Fitting an antibody to a DUF2089 protein

A surface that mixes arginines, an aspartate and exposed hydrophobic side chains poses an awkward problem: a binder must cover the greasy parts without leaving buried charges unpaired. Such was the mostly helical site on this target, a DUF2089 domain-containing protein from Lacticaseibacillus.

The target sequence was: MTLNPILLLDEDDQEFVRQFVLSSGSLKKLSEKYSVSYPTIRLRLDRVIRKLKAAELDQKNKFQVSIMQMIIDDKFDLALAQEIIQKYKETTND

The starting antibody Fv was: VH: QVQLVQSGAEVKKPGSSVKVSCKASGYTSTNRAIEWVRQAPGQGLEWMGIIDAGDDYIDYNQRFKGRVTITADESTSTAYMELSSLRSEDTAVYYCARLPDYYDHVESLWGQGTLVTVSS VL: DIVMTQTPLSLSVTPGQPASISCRSSQSLTAIFGINTLHWYLQKPGQSPQLLIYEISNRASGVPDRFSGSGSGTDFTLKISRVEAEDVGVYYCMQRLQNPLTFGQGTKLEIK

A model of the two together, with the target as the first chain:
């Protein structure tokens, strides 16, 4: 299944997210706490956001690739694999 | 495509004020920090200050001793920089700039610049 | 204020030859969370500045791979492996560790 994308971040990124939440989402408070300029903290946040979105996309693709690999390994026939992939898409769609 | 479009060139007398506008246009989030940088003729770049209206954050380069005021109007996606008590050494091109956006691209977005000439 | 010192302030280079620009900061530019706060900008003649290298060594979008950045702490270098005519302009290093954000004096690159 899918993991929370935060768990796919490295330790420094996870700590940044934790501190951001503890600052009530205020980049101003975070920049003051760590004595780092606001633009730097802003760019750090945007970078983490980009990583989170990429991680979500990668998880969806890895599931489909894993199912198709099982066809190659003769574990599923094509019709069953297509149905499983369709059911997965239904659980991830809003 | 996002662009920063600044108001036109101005000629001012010493002691007066100038207010330069910077309008963000195009299809992206408009709640990004805007900073102001100036460049005197033949000189380097000098940071003036920053506003992030979404986080209620404003800071200024203290070199300007309270002569600079930066504001934003979120309804029009426009930031403003006002410099008061103008002197001849304030003659410069004034740029607004938007921080790089790692979310879409890592790039810096700058306005076209506004020439402010202070002369008697 | 963090003082940024560039050398040289002017550089004349034969096309196809390498160029190197040095930037030194008055204090270390490494921040918490492993963030590097040294960036390079290029201002071509008649244009606004544009981001060239971010966080010491990362090329901005559309920047050719002949541009590279390196360094750590207080000493940083921008290199152009083979200078081309479109590389003419003024190069600035800039720190984002502390307000006020500060630039180096600029290095003017000319051909010949």

All structures and effects came from comparing computed predictions, and none was measured. Residues are numbered sequentially along each chain, not by an antibody scheme. Each round began from, and was judged against, the best design so far, called the parent sequence.

Round 1 changed light-chain phenylalanine 33 to tyrosine. The original ring lay against target Glu15, Phe16, Gln19 and Tyr34. The predicted call was that binding stayed flat. Tyrosine kept only the Tyr34 contact, and its added hydroxyl apparently offered no net gain.

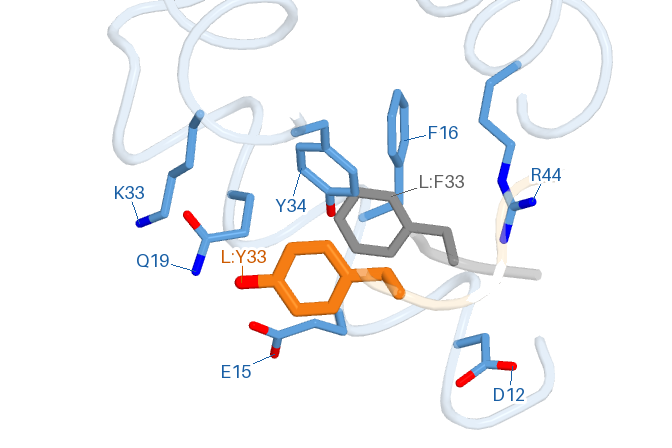
Light-chain phenylalanine 33 (gray) to tyrosine (orange), with target residues including Phe16 and Tyr34 in blue. Only one of the repeated predictions is pictured each time, with dashes for its possible hydrogen bonds; the description keeps to bonds found in a majority of the models.

Round 2 combined heavy-chain aspartate 55 to valine with light-chain glutamate 55 to serine. The aspartate had touched target Tyr38, and the glutamate had formed a salt bridge with target Arg47. The takeaway was that predicted binding deteriorated sharply. No reliable pose emerged. Removing two acids beside a basic surface may have been costly, but their effects could not be separated.

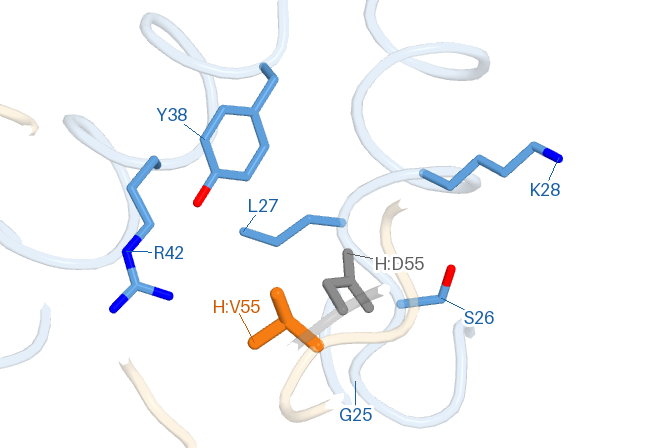
Heavy-chain aspartate 55 to valine, near target Lys28 and Tyr38.

Round 3 changed light-chain isoleucine 32 to tyrosine, at a position resting on target Tyr34. Introducing the ring was predicted to leave binding intact. It met the same neighbor, suggesting that extra bulk added little.

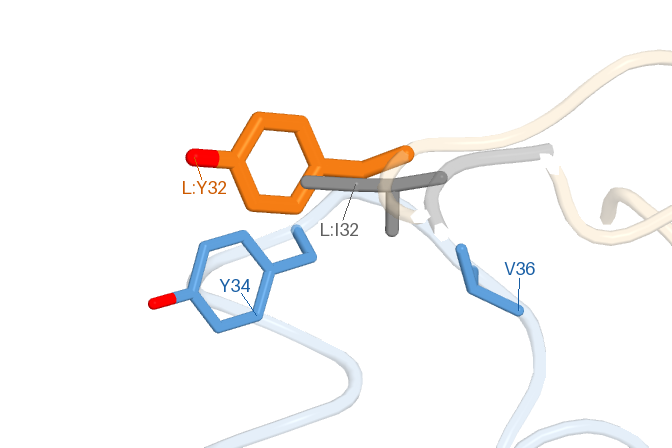
Light-chain isoleucine 32 to tyrosine, beside target Tyr34 and Val36.

Round 4 tried light-chain phenylalanine 33 to valine, replacing the ring beside target Phe16 and Tyr34. The mutation had no clear effect on modelled binding. Valine kept both neighbors, reached target Val36 and hydrogen-bonded through its backbone to target Arg44, so an aromatic ring seemed dispensable.

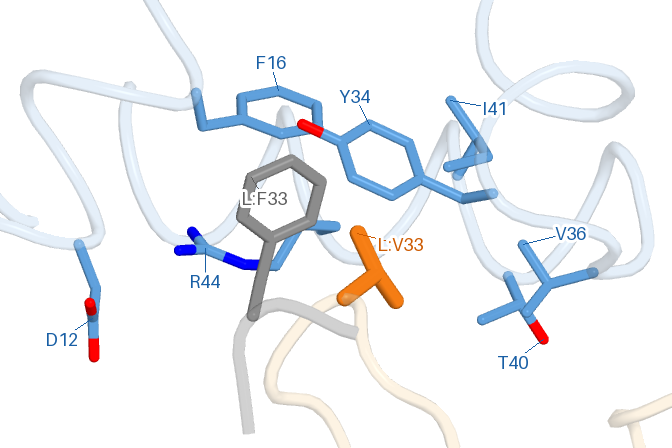
Light-chain phenylalanine 33 to valine, among target Phe16, Tyr34, Val36 and Arg44.

Round 5 changed heavy-chain arginine 32 to asparagine. The arginine had paired with target Asp46 while sitting close to the like charge of target Arg42. The call for computed binding was no change. Asparagine made no lasting contact, so losing an attraction and a repulsion together may have cancelled out.

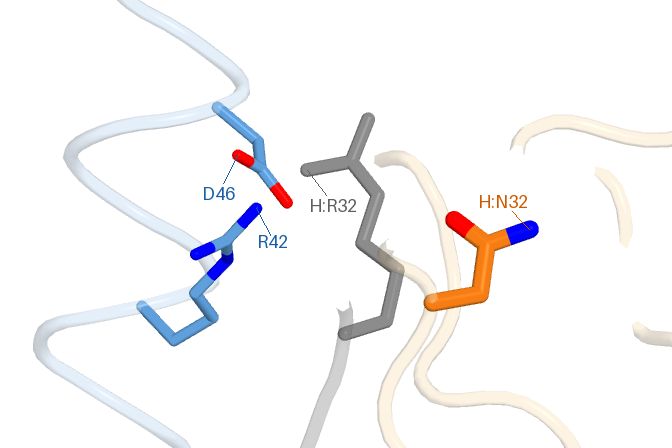
Heavy-chain arginine 32 to asparagine, with target Arg42 and Asp46.

Round 6 changed heavy-chain aspartate 55 to lysine, reversing a charge that lay against target Tyr38. The takeaway was that predicted binding deteriorated. The complex could not be placed with confidence, leaving repulsion from nearby target Lys28 as only a possibility. The starting design remained the parent sequence.

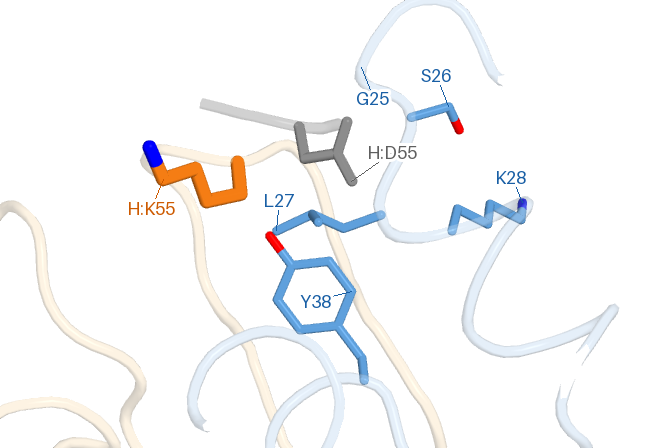
Heavy-chain aspartate 55 to lysine, near target Lys28 and Tyr38.

Round 7 changed heavy-chain tyrosine 103 to leucine. The tyrosine had leaned on target Lys53 and hydrogen-bonded to it. Introducing leucine was predicted to raise binding, and it entered the parent sequence. It settled against target Asp46 and Ile49, where compact packing on the helix was probably worth more than a bond to a flexible lysine.

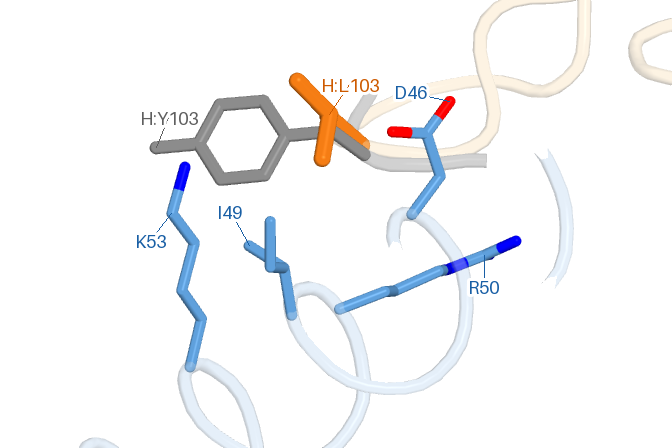
Heavy-chain tyrosine 103 to leucine, with target Asp46, Ile49 and Lys53.

Round 8 changed heavy-chain proline 100 to valine, at a contact with target Leu43. The mutation weakened modelled binding. Valine still touched Leu43, but neighboring heavy-chain Leu99 lost its hold on target Pro39, Arg42 and Leu43. Proline restricts the backbone and may have kept that neighbor in place.

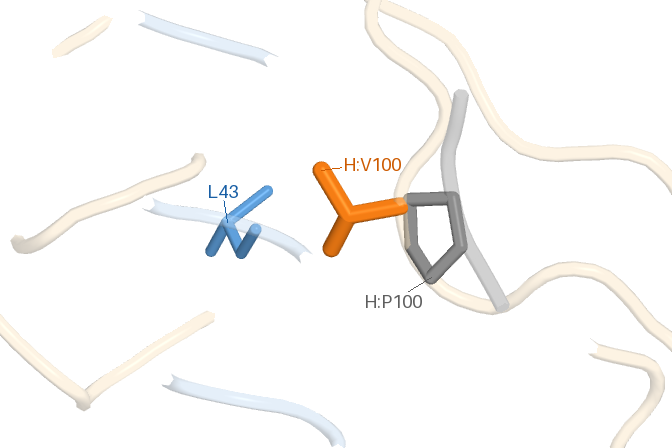
Heavy-chain proline 100 to valine, beside target Leu43.

Round 9 changed heavy-chain tyrosine 57 to phenylalanine, altering a ring that rested against target Lys28 and Tyr38. The call was that predicted binding went far down. Only a hydroxyl had been removed, which suggested that it mattered, but there was no trustworthy pose to show why.

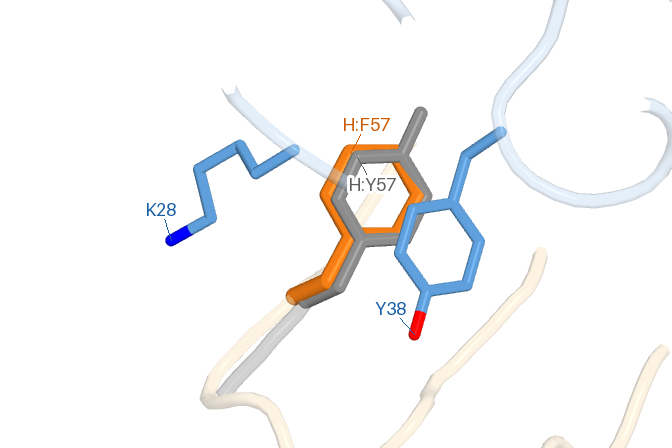
Heavy-chain tyrosine 57 to phenylalanine, laid onto the parent's pose beside target Lys28 and Tyr38.

Round 10 tried heavy-chain proline 100 to aspartate, again at the contact with target Leu43. The takeaway was poorer predicted binding. Aspartate found no stable partner, and heavy-chain Leu99 lost the same contacts as with valine. Similar damage from such different replacements pointed to a role for proline in shaping the loop.

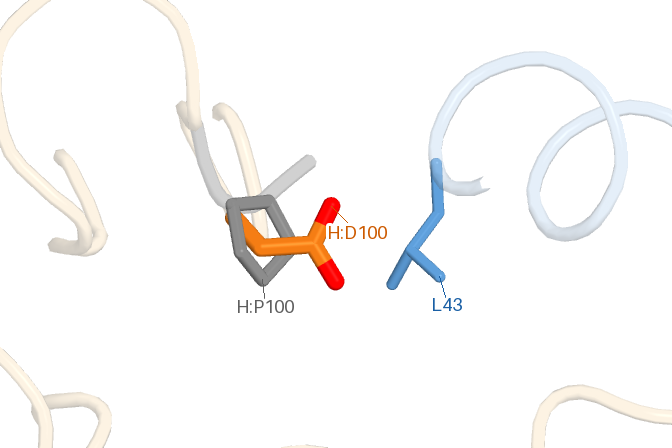
Heavy-chain proline 100 to aspartate, near target Leu43.

Round 11 paired two light-chain mutations, isoleucine 32 to valine and phenylalanine 33 to leucine. Both old residues had touched target Tyr34, and the phenylalanine also met target Glu15, Phe16 and Gln19, with a backbone hydrogen bond to Arg44. Introducing the pair was expected to raise binding, and both joined the parent sequence.

The valine now touched target Val36, while the leucine lay against target Phe16, Tyr34 and Arg44 and kept the backbone bond. Heavy-chain Asp55 and Tyr102 also gained hydrogen bonds. Smaller side chains may have let the antibody seat better, though neither mutation could be credited alone.

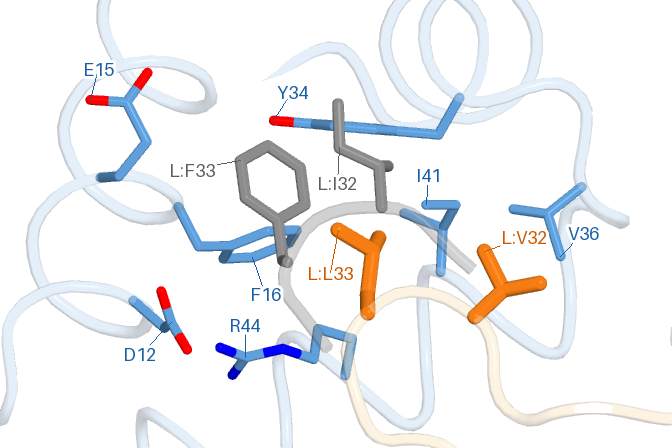
Light-chain isoleucine 32 to valine and phenylalanine 33 to leucine, among target Phe16, Tyr34, Val36 and Arg44.

Round 12 changed heavy-chain aspartate 101 to serine. The aspartate had sat close to target Asp46. The mutation improved predicted binding and was carried forward. Serine hydrogen-bonded to Asp46, probably turning repulsion between two acids into a favorable pairing.

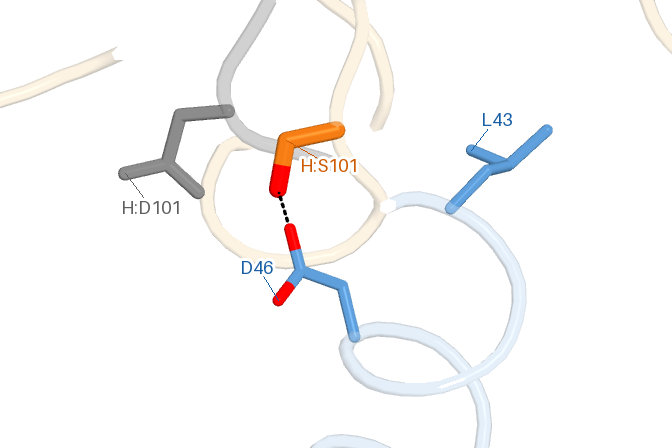
Heavy-chain aspartate 101 to serine, with target Leu43 and Asp46.

Round 13 changed heavy-chain alanine 33 to leucine, at a position with no consistent target contact. The call was a steep drop in computed binding. Leucine reached target Tyr38, Pro39 and Arg42, but heavy-chain Ser101 lost its bond to target Asp46, and heavy-chain Leu99 left target Arg42. The added bulk likely wedged better contacts apart.

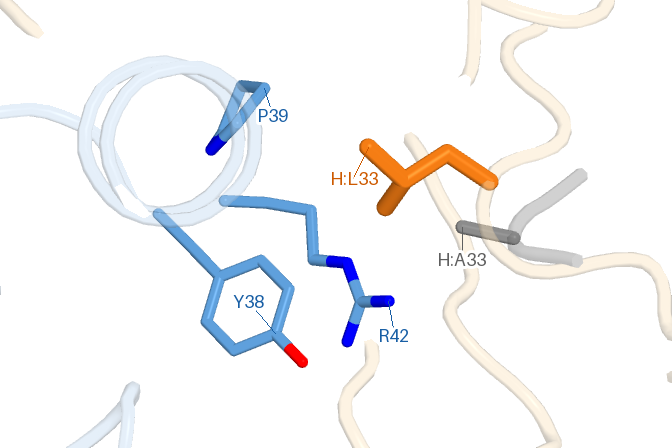
Heavy-chain alanine 33 to leucine, with target Tyr38, Pro39 and Arg42.

Round 14 combined heavy-chain aspartate 52 to glutamate with light-chain leucine 33 to aspartate. The old aspartate had hydrogen-bonded to target Tyr38 and paired with Arg42, while the leucine touched target Phe16, Tyr34 and Ile41. The takeaway was that modelled binding deteriorated greatly.

Glutamate preserved its predecessor's contacts. The new aspartate formed a salt bridge with target Arg44, but left Phe16 and Ile41 and approached the like charge of target Asp12. Placing an acid in this hydrophobic patch was a plausible cause, although neither mutation was tested alone.

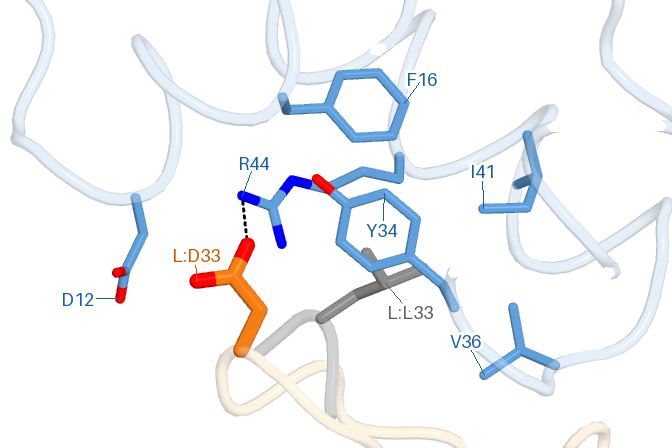
Light-chain leucine 33 to aspartate, among target Asp12, Phe16, Tyr34 and Arg44.

Round 15 changed light-chain leucine 101 to phenylalanine, at a contact with target Pro39. Introducing the ring was predicted to lower binding. It touched target Ser37 as well as Pro39, but heavy-chain Ile50 lost Pro39 and light-chain Leu33 lost target Phe16, suggesting that crowding had shifted the fit.

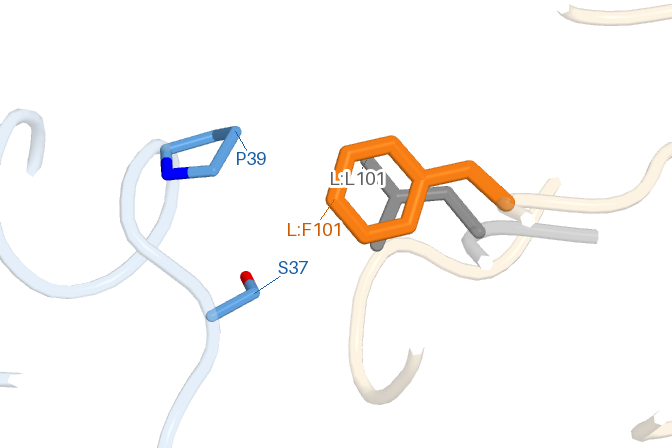
Light-chain leucine 101 to phenylalanine, beside target Ser37 and Pro39.

Round 16 changed heavy-chain tyrosine 102 to glutamate. The tyrosine had covered target Leu43, Asp46 and Arg47, with a backbone hydrogen bond to Arg50. The mutation made little difference to predicted binding and was not kept. Glutamate formed salt bridges with both arginines, perhaps only repaying the lost ring packing and the cost of stripping water from the charges.

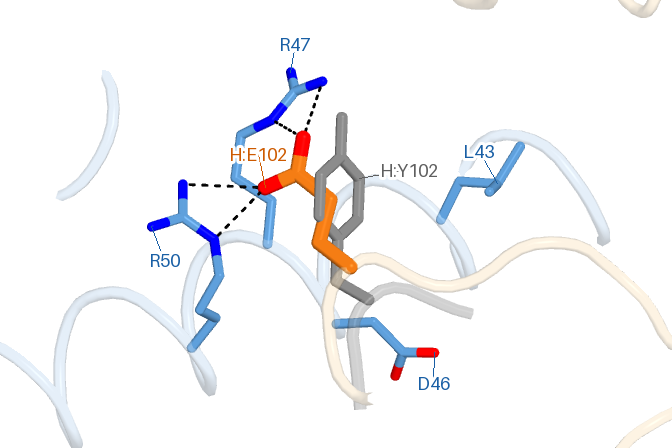
Heavy-chain tyrosine 102 to glutamate, with target Leu43, Asp46, Arg47 and Arg50.

Round 17 paired light-chain glutamate 55 to aspartate with light-chain leucine 97 to tryptophan. The glutamate had touched target Leu43 and formed a salt bridge with Arg47, while the leucine lay on target Val36 and bonded backbone to backbone with Ser37. The call was that predicted binding fell sharply. Tryptophan kept the leucine's contacts, but aspartate only grazed its partners, and light-chain Leu101 lost target Pro39. The shorter acid may have lacked reach, though tryptophan's bulk could also have contributed.

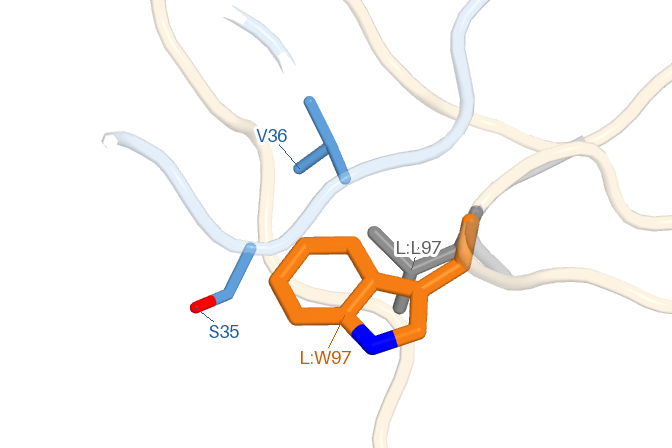
Light-chain leucine 97 to tryptophan, near target Ser35 and Val36.

The best design was the parent sequence set in round 12. It carried heavy-chain aspartate 101 to serine and tyrosine 103 to leucine, with light-chain isoleucine 32 to valine and phenylalanine 33 to leucine. Its predicted binding was far better than that of the starting design, although the interface was modelled with only moderate confidence.

Its sequence was: VH: QVQLVQSGAEVKKPGSSVKVSCKASGYTSTNRAIEWVRQAPGQGLEWMGIIDAGDDYIDYNQRFKGRVTITADESTSTAYMELSSLRSEDTAVYYCARLPSYLDHVESLWGQGTLVTVSS VL: DIVMTQTPLSLSVTPGQPASISCRSSQSLTAVLGINTLHWYLQKPGQSPQLLIYEISNRASGVPDRFSGSGSGTDFTLKISRVEAEDVGVYYCMQRLQNPLTFGQGTKLEIK

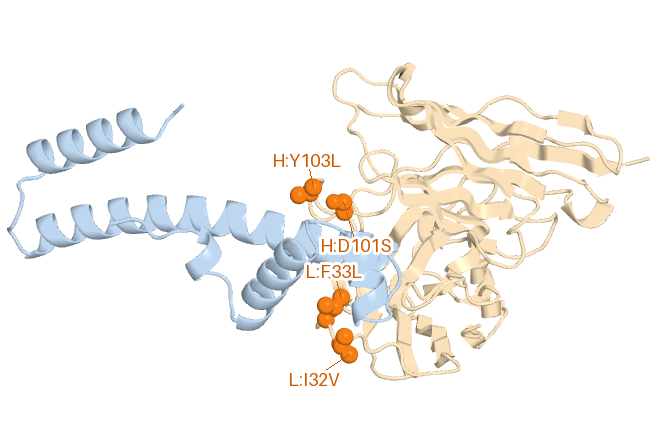
The whole final complex, with the target pale blue, the antibody pale orange and the mutated side chains as orange spheres.

Taken together, the predictions favored modestly sized side chains matched to their surroundings. Around target Asp46 and Ile49, that meant a small neutral hydrogen-bond donor at heavy-chain 101 and leucine at heavy-chain 103, with heavy-chain Pro100 apparently positioning its neighbor Leu99. Heavy-chain 102 accepted either a ring or an acid. At target Phe16 and Tyr34, they favored valine and leucine together at light-chain 32 and 33.

They also favored keeping heavy-chain Tyr57, hydroxyl included, and heavy-chain Asp55 beside target Tyr38. Heavy-chain Asp52 and light-chain Glu55 supplied salt bridges to target Arg42 and Arg47, though both were varied only alongside other mutations. The things to avoid were extra bulk near target Pro39 from heavy-chain 33 or light-chain 101, an acid at heavy-chain 101, a positive charge at heavy-chain 55 and, less certainly, an acid at light-chain 33.